# Reading a nanobody interface on acylphosphatase

The target is an acylphosphatase from Alphaproteobacteria: MEYFSGRLGLGGASERAAEIRFEGVLGPSFVDFVMARATRLGLKGWIQDIGPSVLVLVEGPEALVDSFEITCSLGPIASRVDSWVRSDRSPGLNTVGFERRH

The starting binder is a 122-residue nanobody: QVQLQESGGGLVQAGGSLRLSCAASGNTSSIYAMGWYRQAPGKEREFVASIRLDGITRYADSVKGRFTISRDNAKNTVYLQMNSLKPEDTAVYYCAVAALDEDDPALFDQYWGQGTQVTVSS

The two are predicted to dock like this:
């Protein structure tokens, strides 16, 4: 599962949590894009720029988590996502919505 | 709305080649990226390749060097040239489009084709 690049949104409404590590030329525009997408979808979790990688932990309905992964893998025009790896996690995040972490 | 029509699937021997096509129609001016996903029996659907409107391409590691994605912007058509095919490439291949949402440009709308079967015999 280390190189799983995405799961399409054919799943049910069950809650899923996923860790997604993005590599590439990312930066603040990518973080802002991910924040906007996660917030709009009502997903919980957080994003942390740990340069050179960006780490995301996301939780919500399976279809929305899958859609979120697909969208973030494309990235905004100012970024270039070279690769990403998704690892499933147990649900149960305590965040209030979706947070940016330092 | 965006409508997608895939073609080009079929049966091929290992080592052979196929070229998939996906034509987009409808509100195509908002398309940001086009790409391909695949799903083998009993497995989750997985990413294969994508191309952004600025020409940036991405490939799954399992297909790098064998598959090439390209786009004809005038026809709003994406192609997947699949060379050196292996039995592991057997799957239904789905065309996917990400389009900018008219009401919120921070969102993408996602559209999917019906899928085309690719079968690679050993």

The site spans helical target residues, including Arg37, Arg40, Ile70, Thr71 and Leu74, a loop around Ile77, and a strand bearing Arg80, Val81 and Asp82. The binder's CDR3 lies against the helices, CDR1 reaches the loop, and CDR2 covers loop and strand. Numbering is sequential along each chain, with no antibody scheme. Every structure and binding outcome here is computed, not measured.

## 1. I56W and Q110K

Versus the running best, the starting design, I56W with Q110K is predicted to bind far worse. Binder Trp56 rests on target Arg80 as isoleucine did, but Lys110 loses glutamine's hydrogen bonds to target Ser67 and Thr71, and the pose shifts. A charged side chain may suit this helix poorly.

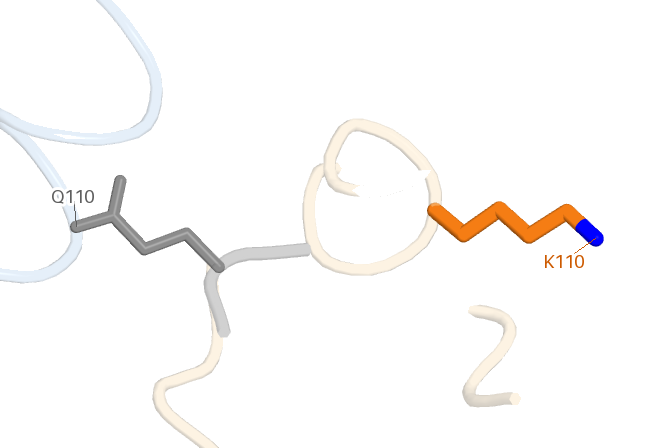
Q110K with the old binder laid onto the new pose, old side chain gray and new orange; target residues, blue elsewhere, are too distant to draw. Only one of the repeated predictions is pictured each time, with dashes for its possible hydrogen bonds; the description keeps to bonds found in a majority of the models.

## 2. R58D

The predicted affinity of R58D comes out far behind the running best. Binder Arg58 forms a salt bridge with target Asp82 and a hydrogen bond to Val81's backbone. With aspartate, no reliable pose emerges, plausibly because two negative charges now meet.

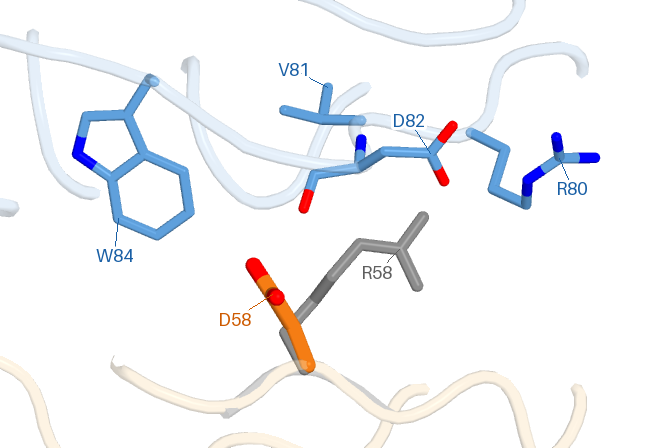
R58D laid onto the earlier pose, beside target Arg80, Val81 and Asp82.

## 3. R52Y and L53I

In comparison to the running best, the binder carrying R52Y and L53I shows a large predicted loss of affinity. Binder Arg52 hydrogen-bonds to the target backbone at Leu74, Pro76, Ile77 and Ser79, while Leu53 only grazes Ile77. The mutant finds no convincing pose, probably because tyrosine cannot reproduce arginine's spread of donors.

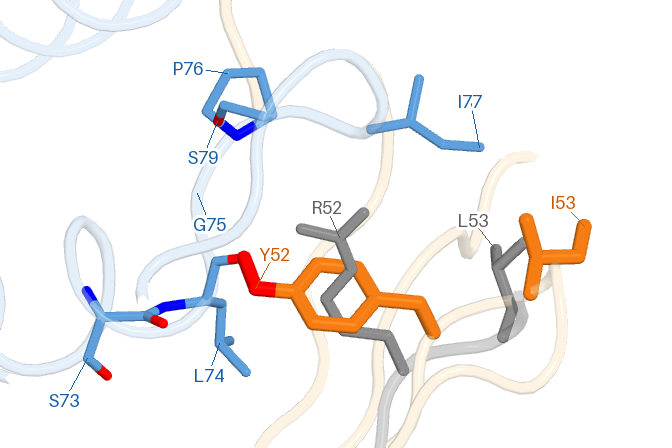
R52Y and L53I near target Leu74, Pro76, Ile77 and Ser79.

## 4. Q110F

So, Q110F versus the running best: the mutant is predicted to bind tighter. Binder Phe110 gives up glutamine's hydrogen bonds and lies across target Ser67, Ile70 and Thr71, suggesting that this patch rewards nonpolar cover. Elsewhere, binder Tyr32 gains contact with target Leu74, and Arg58 loses its salt bridge. Q110F is carried forward.

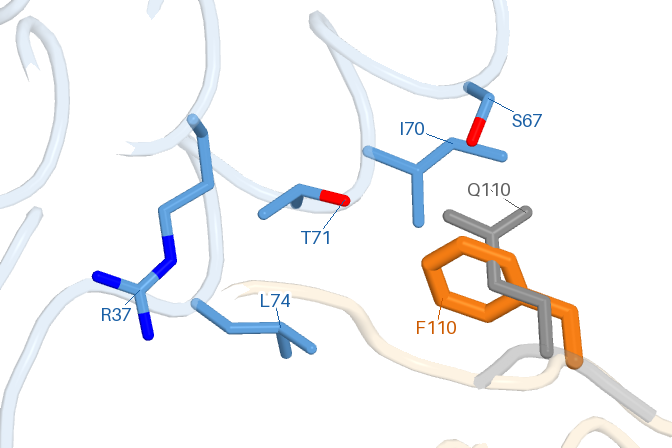
Q110F beside target Ser67, Ile70 and Thr71.

## 5. A106Y and F110T

Versus the running best, A106Y with F110T is expected to bind much worse. Binder Thr110 only brushes the helix that phenylalanine covered. Tyr106 loses alanine's backbone hydrogen bond to target Arg37 and merely skims Phe33. The pose shifts, and either substitution could be responsible.

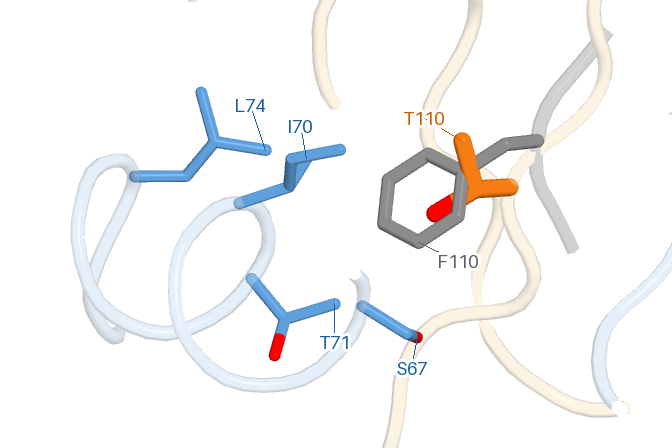
F110T near target Ser67, Ile70 and Thr71.

## 6. R52F and I56Y

The computed affinity of R52F with I56Y falls far behind the running best. No dependable pose remains to show whether binder Tyr56 keeps isoleucine's contact with target Arg80. Phe52 is the likelier cause, since its ring cannot donate hydrogen bonds to the target loop.

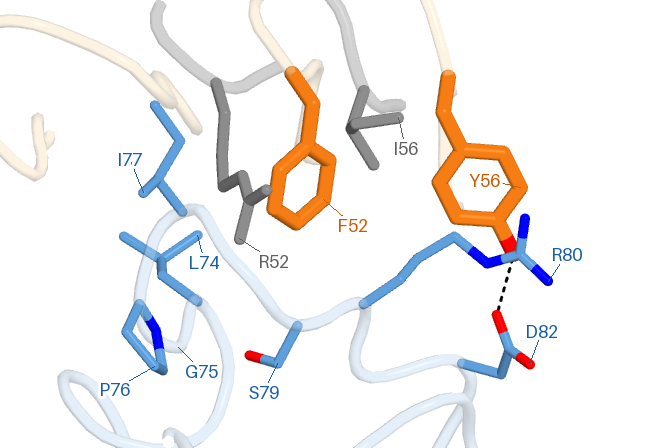
R52F and I56Y by target Leu74, Ile77, Ser79 and Arg80.

## 7. Y32L and R58N

Compared with the running best, the binder carrying Y32L and R58N shows a steep predicted drop in affinity, with no trustworthy pose. Binder Tyr32 hydrogen-bonds to the target backbone at Gly75 and Ile77, which leucine's side chain cannot do. Arg58's bonds to the backbone of target Ser73 and Val81 are also at stake, so the cause is ambiguous.

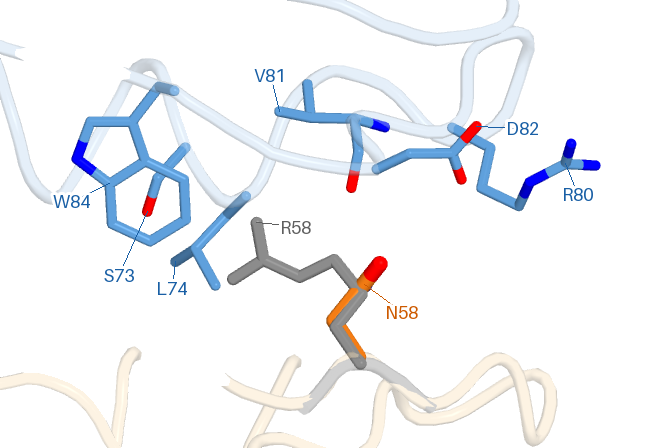
R58N laid onto the earlier pose, near target Ser73, Val81 and Asp82.

## 8. I56W and R58N

So, I56W with R58N versus the running best: the mutant binds tighter in the model. In a shifted pose, binder Trp56 covers target Val81 as well as Arg80, and Asn58 hydrogen-bonds to the backbone of Val81 and Asp82. A neutral amide seems well suited to a strand bearing both charges.

Both substitutions are kept. Their success here points toward Q110K and Y32L as the trouble in their earlier pairings.

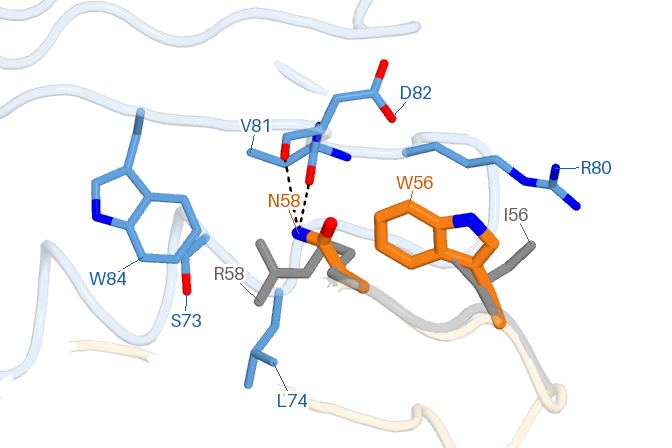
R58N and I56W along target Arg80, Val81 and Asp82.

## 9. L107M

Versus the running best, L107M is predicted to bind about equally well. Binder Leu107 touches target Leu41, and flexible methionine also reaches Arg37 and Arg40. The wider contact brings no clear benefit, so leucine stays.

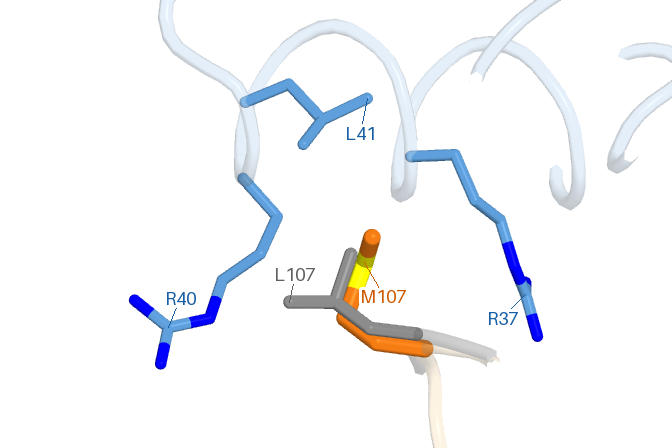
L107M beside target Arg37, Arg40 and Leu41.

## 10. L53V and A106L

The modelled affinity of L53V with A106L comes out ahead of the running best. Binder Leu106 keeps the backbone hydrogen bond to target Arg37 and extends alanine's packing from Arg40 to Ala36 and Arg37. Arginine's hydrocarbon stem can make a good partner for leucine. Val53, like its predecessor, hardly meets target Ile77, so Leu106 is the likelier contributor, though it is not tested alone. Both are carried forward.

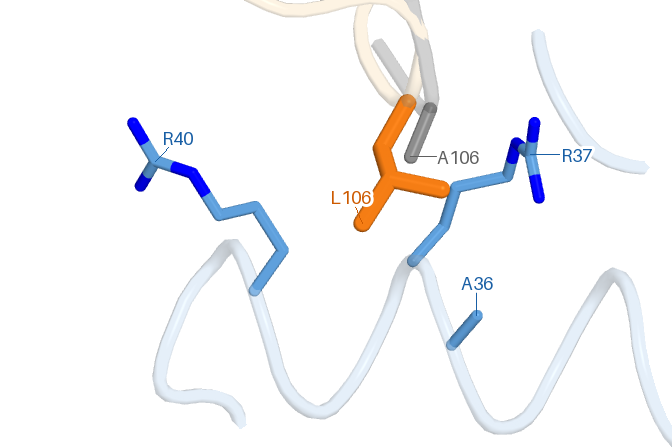
A106L against target Ala36, Arg37 and Arg40.

## 11. F110I

In comparison to the running best, the binder carrying F110I shows essentially no change in predicted affinity. Binder Phe110 spans target Tyr3, Ser67, Ile70 and Thr71, whereas isoleucine holds only Ile70. Nonpolar contact with Ile70 may be what counts. Phenylalanine stays.

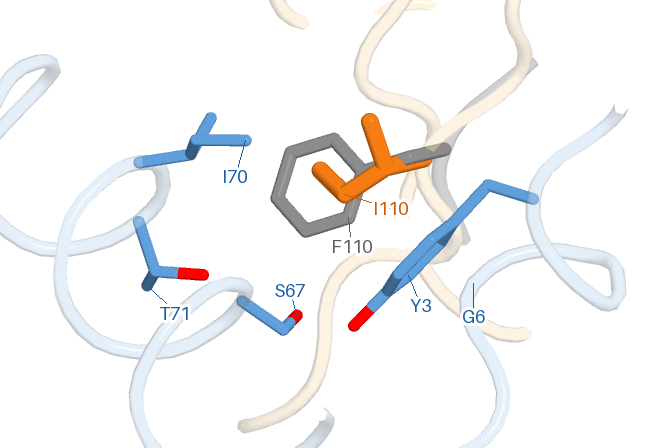
F110I near target Tyr3, Ser67, Ile70 and Thr71.

## 12. L107F and F108Y

So, L107F with F108Y versus the running best: the mutant is expected to bind more weakly. Binder Phe107 adds contact with target Arg37, and Tyr108 adds Phe33, while Asp104 loses its packing on target Arg40 and Phe110 leaves Ser67. The bulkier pair may unsettle its neighbours.

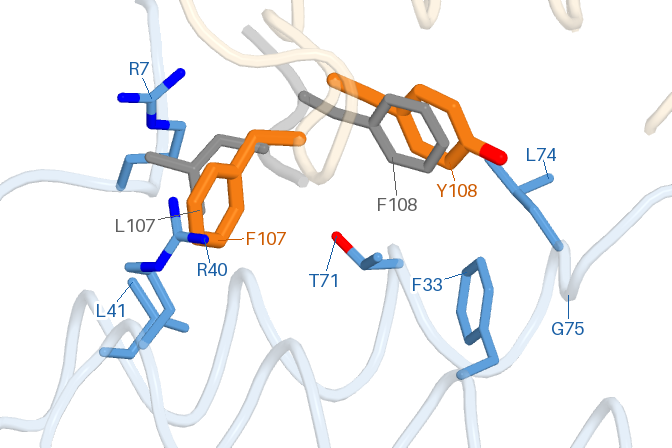
F108Y and L107F among target Phe33, Arg40, Leu41, Thr71 and Leu74.

## 13. Y32P and D54E

Versus the running best, Y32P with D54E is predicted to bind far worse, and no credible pose forms. Binder Tyr32 and Asp54 both lean on target Ile77. Proline removes tyrosine's ring and hydroxyl and constrains CDR1, a plausible cause, though the longer Glu54 may contribute.

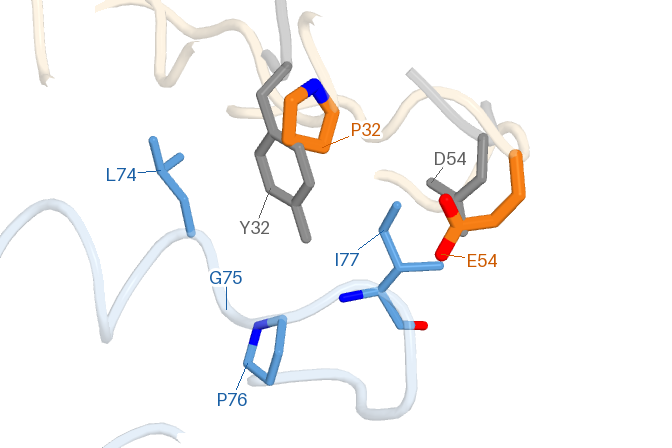
Y32P and D54E around target Leu74, Gly75 and Ile77.

## 14. Y32V and R52N

The predicted affinity of Y32V with R52N lands far behind the running best, with the pose unresolved. Both binder side chains that hydrogen-bond to the target loop are replaced. Valine has no donor, and asparagine probably lacks arginine's reach.

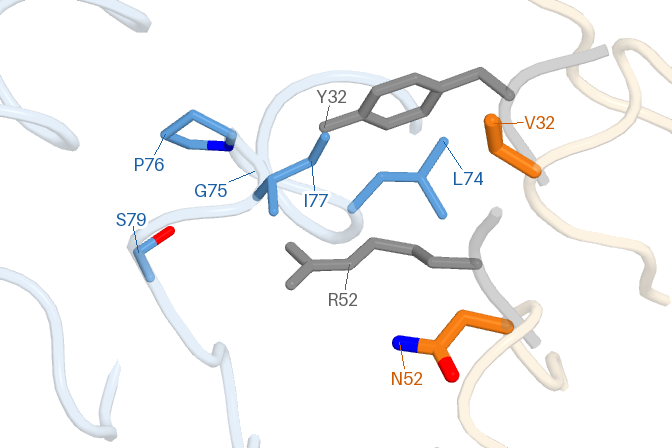
R52N and Y32V beside target Leu74, Gly75, Pro76, Ile77 and Ser79.

## 15. A33M

Compared with the running best, the binder carrying A33M shows a computed loss of affinity. Binder Met33 touches target Leu74 just as alanine does, while Phe110 trades target Ser67 for Leu74. Crowding is possible, but the contacts offer no clear explanation.

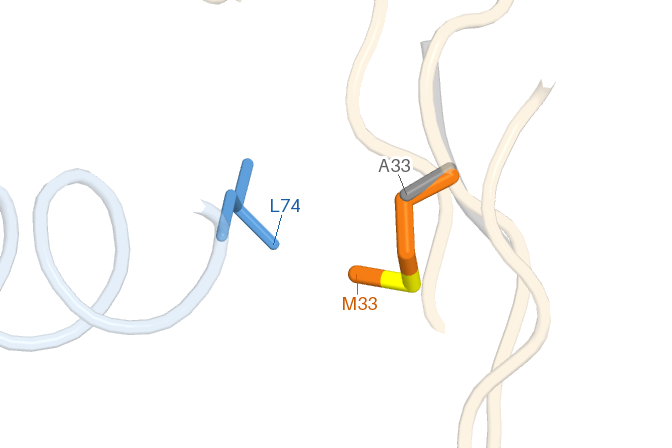
A33M next to target Leu74.

## 16. W56Q

So, W56Q versus the running best: they are predicted to bind about the same. Binder Gln56 keeps contact with target Arg80 but loses Val81, and Asn58 lets go of Asp82. The large ring appears dispensable, although tryptophan is retained.

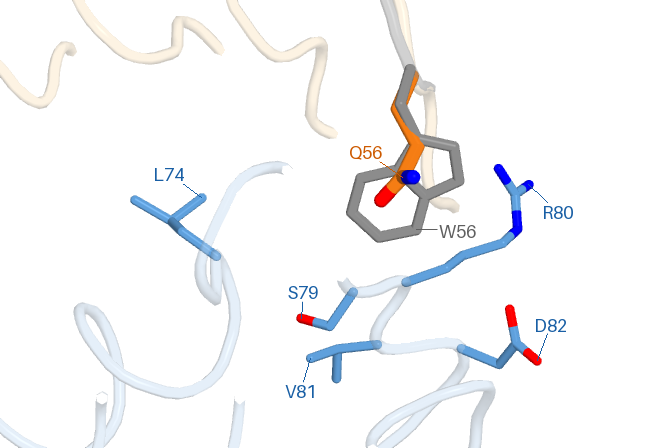
W56Q near target Arg80, Val81 and Asp82.

## 17. V53L and D54K

Versus the running best, V53L with D54K is modelled to bind much worse. Both new residues touch target Ile77, but the pose shifts, and binder Tyr32, Arg52 and Trp56 each lose some packing. Earlier running bests tolerated Leu53, so suspicion falls on Lys54, which puts a positive charge near the binder's own Arg52.

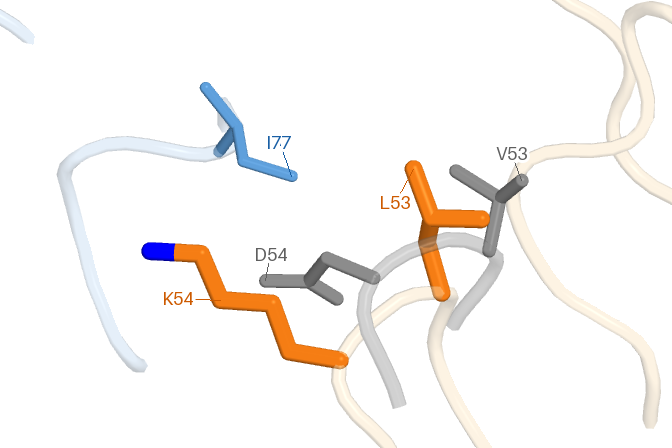
D54K and V53L beside target Ile77.

## 18. Y59D and L107Q

The expected affinity of Y59D with L107Q comes out behind the running best. Binder Gln107 hydrogen-bonds to target Arg37 but abandons Leu41, and Asp59 loses tyrosine's faint touch on target Asp82. The pose shifts. Lost nonpolar contact and repulsion from Asp82 are both possible causes.

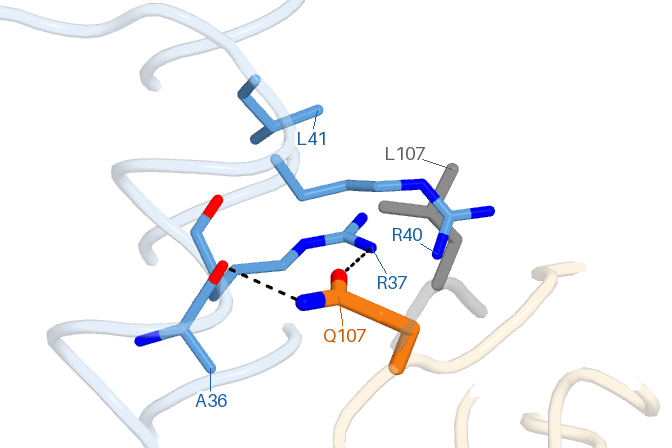
L107Q among target Arg37, Arg40 and Leu41.

## What this target wants

The overall best is mutant 10, carrying L53V, I56W, R58N, A106L and Q110F: QVQLQESGGGLVQAGGSLRLSCAASGNTSSIYAMGWYRQAPGKEREFVASIRVDGWTNYADSVKGRFTISRDNAKNTVYLQMNSLKPEDTAVYYCAVAALDEDDPLLFDFYWGQGTQVTVSS

Its modelled interface is confident, and it is predicted to bind far better than the starting design.

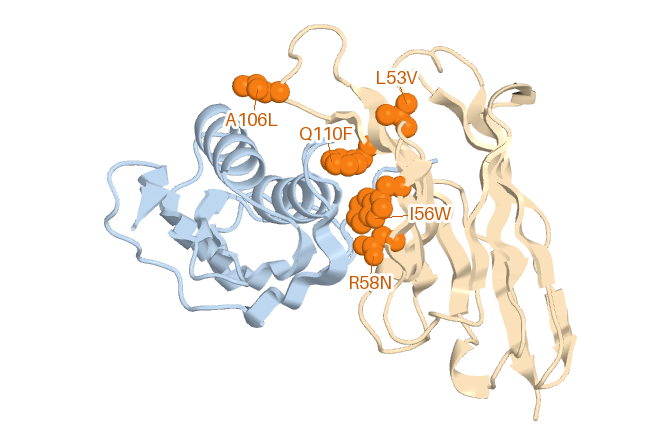
The final complex, target pale blue and binder pale orange, with side chains that differ from the start as orange spheres.

At the target loop, the predictions favor keeping binder Tyr32 and Arg52, which hydrogen-bond to its backbone. Every mutant replacing either loses a reliable pose, although each also carries a second substitution.

On the target helices, they favor nonpolar binder side chains: leucine at 106 against Ala36, Arg37 and Arg40, leucine or methionine at 107 against Leu41, Phe108 on Leu74, and phenylalanine or isoleucine at 110 on Ile70. Binder Asp104 adds a salt bridge to target Arg40. Along the strand, they favor binder Asn58, with tryptophan or glutamine at 56.

The clearest substitutions to avoid are aspartate at binder position 58 and methionine at 33. Paired mutants also argue, less firmly, against lysine at 54, lysine or threonine at 110, and enlarging 107 and 108 together.